Reading mutations in a minibinder against cyclic pyranopterin monophosphate synthase

The starting design is a 68-residue minibinder that lays its second strand alongside a strand of its target, cyclic pyranopterin monophosphate synthase from Armatimonadota, and rests against a neighbouring helix.

Target sequence: MARLSHADSEGNPQMVDVSQKPATTRRAIAEAFVRLTDEHLKAMDSLPKGDALAVAKIAGISAAKKTYDLIPLCHPLPLTFVGVEIERTEGGLKITGEAKTDAPTGVEVEALMAVTVAALTIYDMVKAIGQEITIEGVRLVEKTGGKSDWKRNP

Starting design: GEKVIKETMDDPFEAGDFLFSKYPDIKVERVYDEADPKLENEYLNIRFIRKKDGEKFLFKAKLIGEKR

The binder's V31, D33 and A35 form backbone hydrogen bonds with the target's V84, V82 and T80. Binder residues F13, F20 and L44 lean on the target helix, while R30 pairs with the target's E85, and D33 and E42 with its K65.

All structures and binding outcomes here are computed, not measured. Each candidate is built from, and compared with, the best design so far, called the reference.

1. What does D33Y do in the binder's second strand? Prediction: affinity rises. The aspartate's salt bridge to target K65 goes, but tyrosine keeps the contacts with I61 and K65 and the backbone bond to V82, and adds packing against L79, F81 and V82. Covering this largely nonpolar patch seems worth more than the charge pair. D33Y enters the reference.

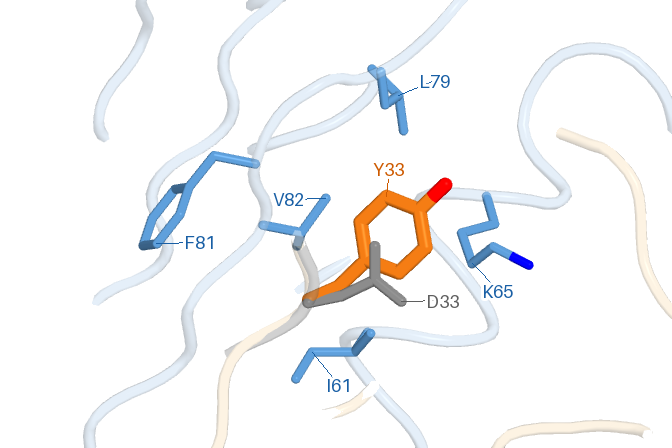
D33Y, with the old side chain in gray, the new one in orange and target residues I61, K65, L79, F81 and V82 in blue. The close-ups each come from a single predicted structure, whose polar contacts are dashed; the text goes by what most predictions agree on, which may be fewer bonds.

2. How does F13Y fare in the binder's first helix? Prediction: it ranks about the same. Phenylalanine touches target I58, A59 and S62, and tyrosine retains only A59 and S62. The added hydroxyl brings no evident benefit, so F13 stays.

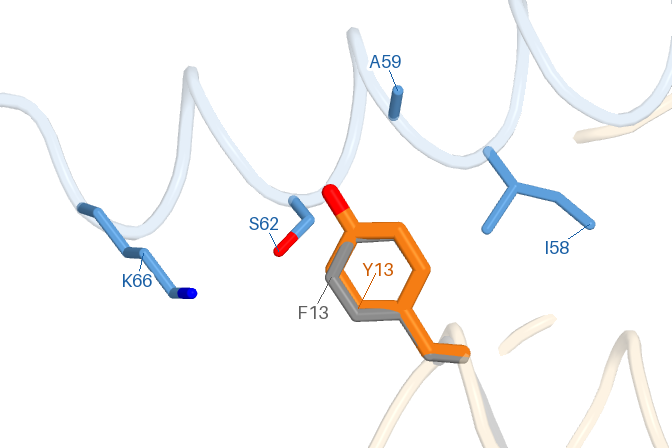
F13Y near target I58, A59, S62 and K66.

3. What comes of E34M, in the second strand? Prediction: affinity is essentially unchanged. Glutamate and methionine alike only graze target T80 and F81, probably too lightly for their chemistry to matter. The mutation is not kept.

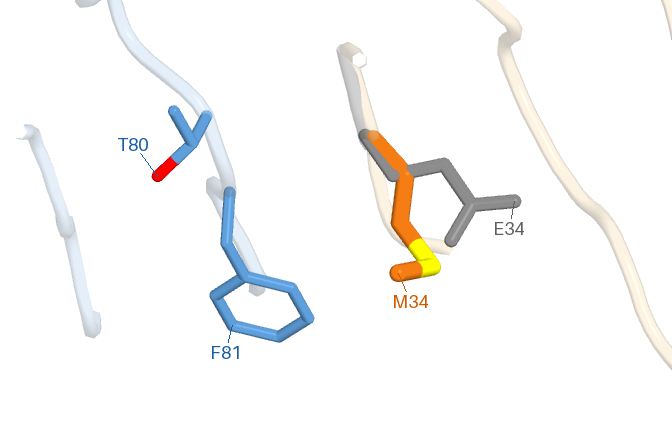
E34M beside target T80 and F81.

4. What follows from F20A, in the first helix? Prediction: the candidate binds more weakly. Phenylalanine rests against target A54, whereas alanine makes no lasting contact. Binder L44 picks up target I58, but that apparently cannot replace a large nonpolar ring against the helix. F20 stays.

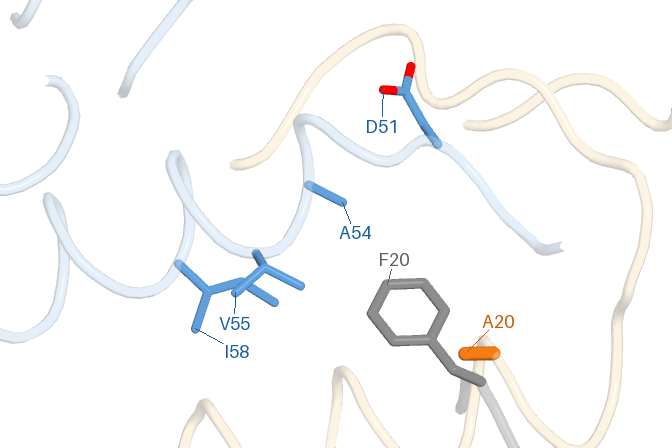
F20A with target D51, A54, V55 and I58.

5. How does the charge reversal K38D, in a binder loop, play out? Prediction: the ranking holds level. Neither side chain engages the target steadily. Contacts appear elsewhere, binder F20 with target D51 and binder L39 with target P78, without a net gain. The reference stands.

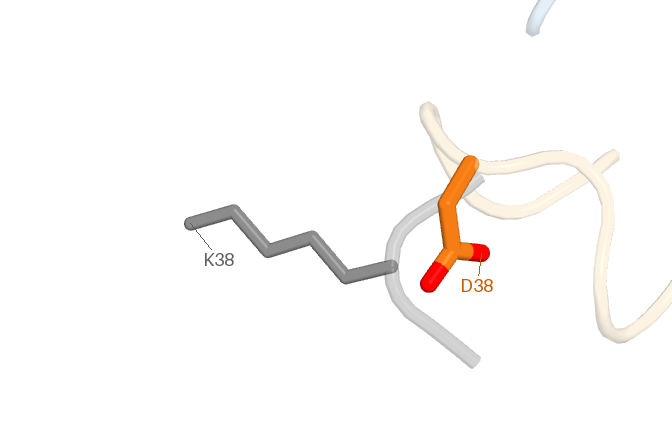
K38D, with no target residue near enough to be drawn.

6. What is the effect of E42H, in the third strand? Prediction: binding neither strengthens nor weakens. Histidine gives up the salt bridge to target K65, and binder P37 slips off target T80. That charge pair therefore appears to contribute little, as is common for salt bridges exposed to water. E42 remains.

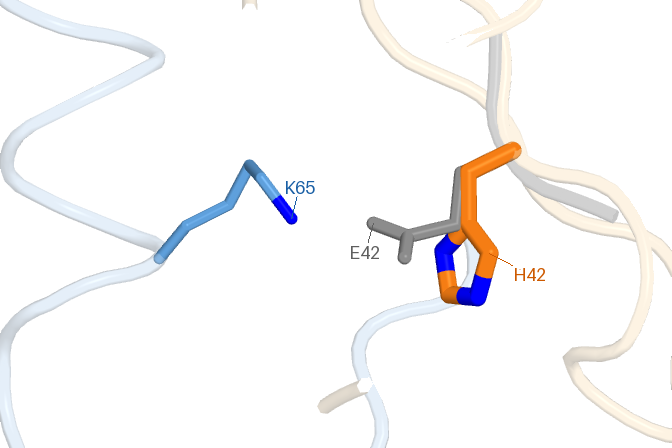
E42H and target K65.

7. What does L39Q do in the loop after the second strand? Prediction: this candidate binds more tightly. Leucine has no stable partner, while glutamine lies against target P78 and hydrogen-bonds to the backbone of L79. An amide can satisfy an exposed backbone group as leucine cannot, which plausibly explains the gain. L39Q joins the reference.

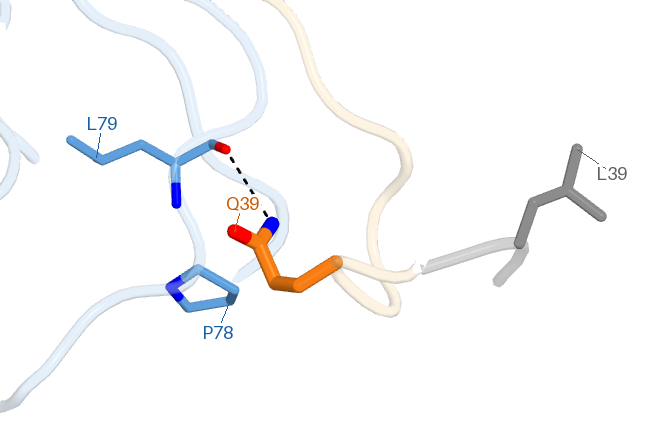
L39Q by target P78 and L79, with the old binder laid onto the new pose.

8. How does P12L, in the first helix, compare? Prediction: it ranks much as the reference does. Proline only brushes target I58, and leucine reaches I61, S62 and K65. However, binder Y33 loses target F81, and binder L44 trades I61 for I58, so contact may be redistributed more than improved. The reference is unchanged.

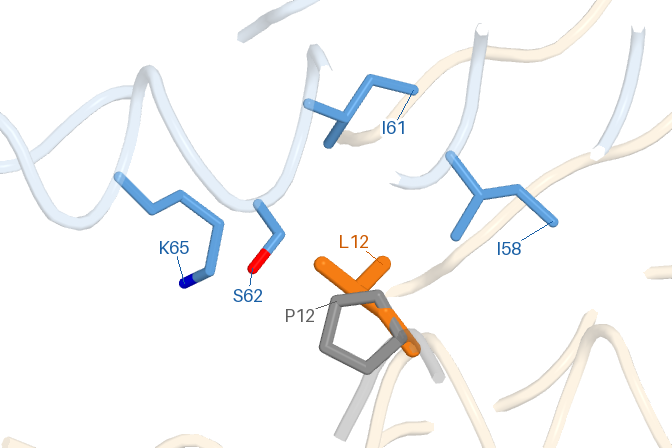
P12L among target I58, I61, S62 and K65.

9. What happens with P12L/Y32W/K67R, in the first helix, second strand and tail? Prediction: binding strengthens. L12 meets target I61 and S62, W32 takes over the tyrosine's contact with F81, and R67, like the lysine, has no steady partner. Binder R68 gains a backbone hydrogen bond to target K65, and L44 again shifts to I58. The broader tryptophan ring may cover F81 better, but P12L alone is neutral and the other two are not tested separately, so no single mutation earns the credit. All three are carried forward.

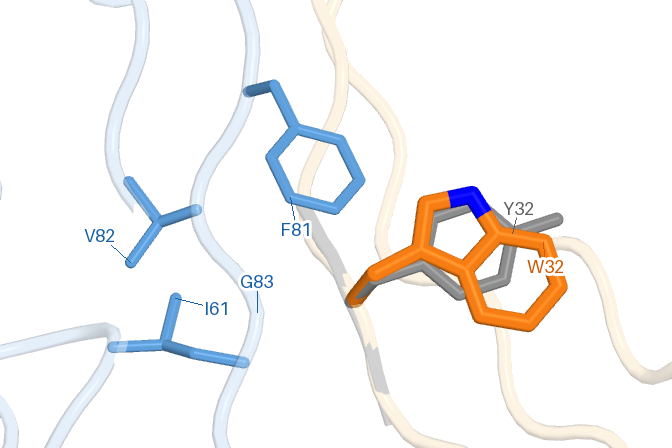
Y32W with target I61, F81, V82 and G83.

10. Where does F20Y/A35Y/Q39L lead, changing the first helix, second strand and following loop? Prediction: affinity falls. Y20 keeps target G50 and hydrogen-bonds to the backbone of D51, but leaves A54 and I58. Y35 holds the backbone bond to T80 and adds packing there. L39 forfeits the glutamine's contacts with P78 and L79. Undoing L39Q is a reasonable suspect, as is the lost helix packing, but the effects cannot be separated. None is kept.

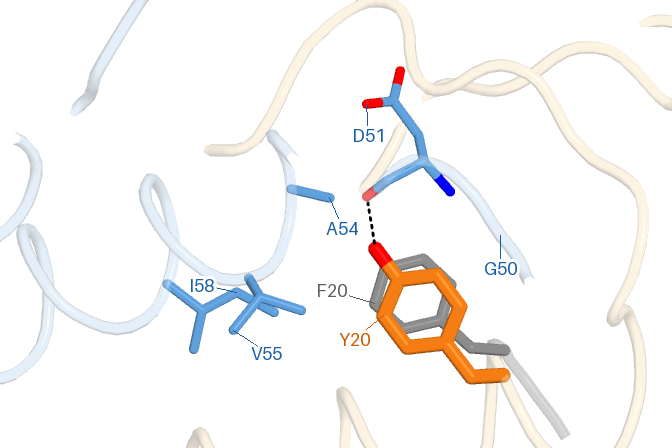
F20Y with target G50, D51, A54, V55 and I58.

11. What does V31W do in the second strand? Prediction: the candidate ranks far worse. Valine touches target K57, and tryptophan adds A54, I58 and a hydrogen bond to D51. Meanwhile binder F20 and L44 lose target I58, and binder V28 loses A54. The large ring seems to take up space its neighbours were using, so its extra contacts come at their expense. V31 stays.

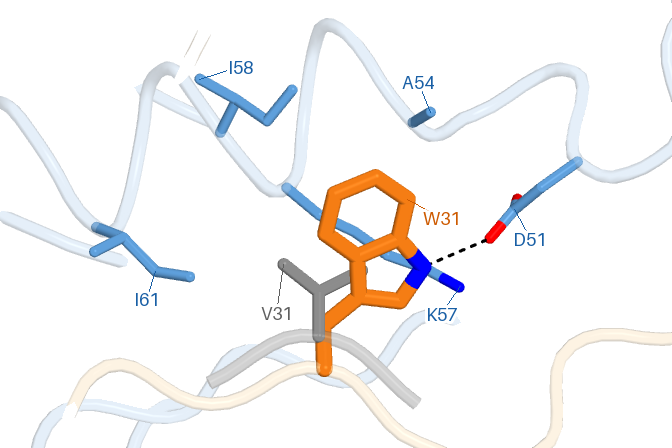
V31W amid target D51, A54, K57, I58 and I61.

12. How does R30Q/V31Y/A35G, all in the second strand, turn out? Prediction: binding is much weaker. Q30 loses the salt bridge and only skims target E85, while G35 preserves the backbone bond to T80. Y31 reaches target D51, A54 and I58, and binder F20, V28 and L44 lose the same contacts as with tryptophan. Crowding is a likely cause, though this candidate alone cannot assign the blame. It is set aside.

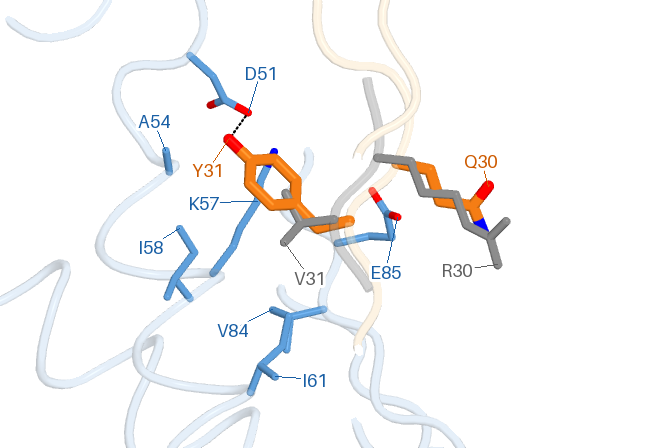
V31Y and R30Q with target D51, A54, K57, I58, V84 and E85.

13. What about V31P, at the same strand position? Prediction: it ranks far below the reference. No reliable bound arrangement emerges, so there are no new contacts to read. Proline lacks a backbone NH and fits poorly within strands, so it may disturb the binder's fold or its pairing with the target. Valine is retained.

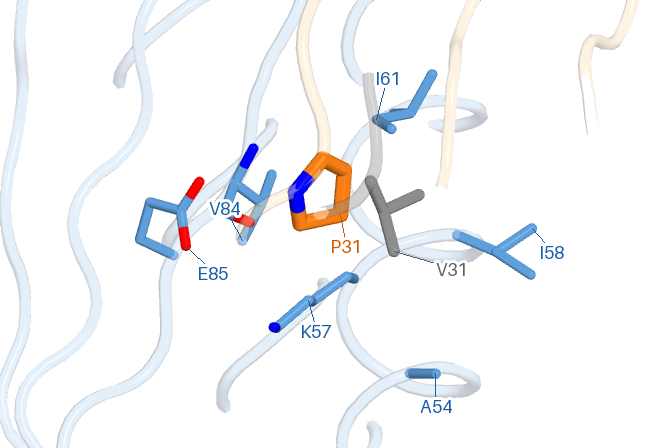
V31P laid onto the earlier design's pose, near target A54, K57, I58, I61, V84 and E85.

14. What does L12E bring to the first helix? Prediction: affinity stays about level. Glutamate keeps target S62 and exchanges I61 for a salt bridge with K65. Binder L44 moves back from I58 to I61, and R68 loses its bond to K65. With proline, leucine and glutamate all performing similarly, this position looks tolerant. L12 remains.

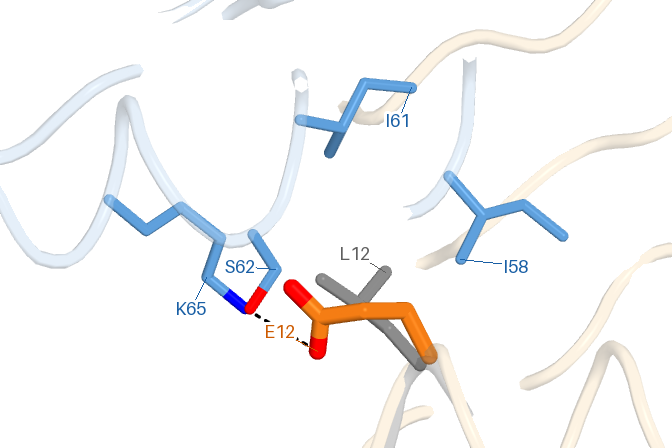
L12E with target I58, I61, S62 and K65.

15. How does V31Y behave on its own? Prediction: affinity drops sharply. Tyrosine again hydrogen-bonds to target D51 and spreads over A54, K57 and I58, while binder F20, V28 and L44 lose contacts with that helix. A new salt bridge from binder E66 to target K65 does not rescue it. V31Y thus suffices for a large loss without R30Q or A35G, supporting the crowding explanation. It is not kept.

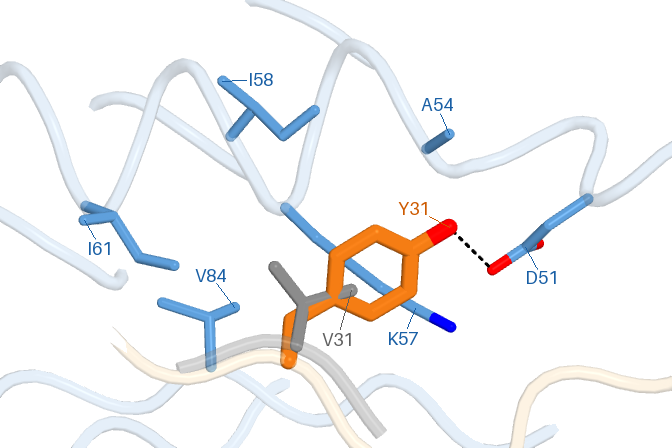
V31Y among target D51, A54, K57, I58, I61 and V84.

16. What is the result of Y33M, in the second strand? Prediction: binding weakens. Methionine keeps the backbone bond to target V82, touches everything tyrosine does and adds F81, although binder L44 loses I58. The contacts do not clearly explain the decline; perhaps a rigid ring fills this patch better than a flexible chain. Y33 stays.

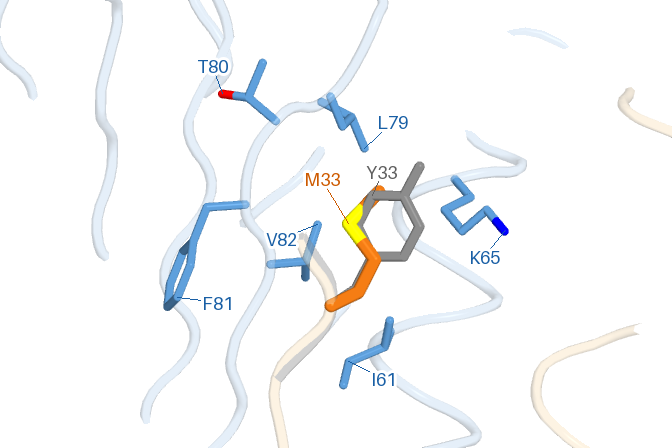
Y33M with target I61, K65, L79, T80, F81 and V82.

17. What happens with P24W/Y33F/D36L, in the second strand and the loops on either side? Prediction: the ranking is far worse. The candidate has no dependable bound pose. In the reference, P24 touches target K49 and shares a backbone hydrogen bond with G50, Y33 sits between the target's helix and strand, and D36 grazes T80. Altered loop shape or the missing hydroxyl could be responsible, but no mutation is isolated. None is carried forward.

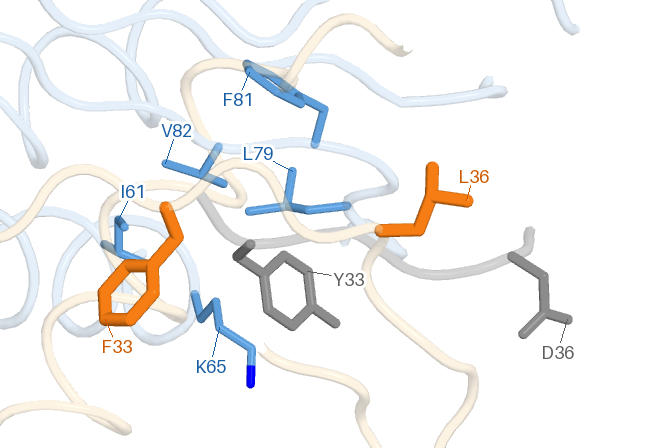
Y33F and D36L laid onto the earlier design's pose, with target I61, K65, L79, F81 and V82.

The best design is candidate 9, carrying P12L/Y32W/D33Y/L39Q/K67R. It ranks far better than the start, and its interface is predicted with confidence.

Final design: GEKVIKETMDDLFEAGDFLFSKYPDIKVERVWYEADPKQENEYLNIRFIRKKDGEKFLFKAKLIGERR

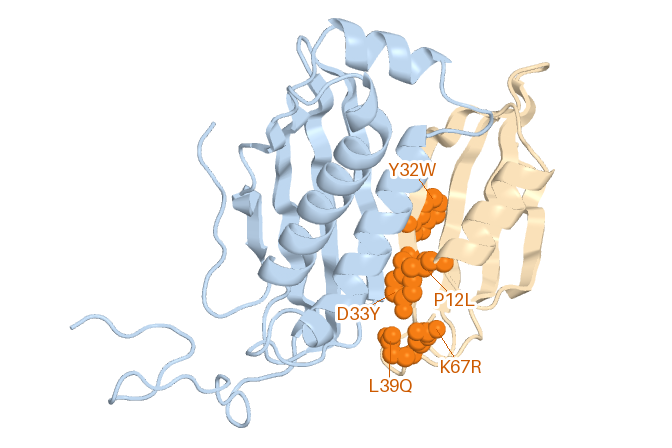
The final complex, with the target in pale blue, the binder in pale orange and side chains that differ from the start as orange spheres.

What does this target want from a binder? The predictions favor a strand that pairs with the target's backbone at T80 and V82, with tyrosine at binder position 33, in preference to aspartate or methionine, covering target I61, K65, L79 and V82. They favor a compact valine at binder position 31, a large nonpolar ring at 20 against target A54 and I58, and glutamine at 39 to reach the backbone of target L79. The best design also places W32 on target F81 and pairs R30 with target E85, though their individual worth is untested.

Binder positions 12, 13, 34, 38 and 42 tolerate the substitutions tried, and salt bridges to target K65 appear to buy little. The predictions argue against bulky rings or proline at binder position 31, against trimming F20 to alanine, and against adding contacts that cost neighbouring residues their hold on the target helix.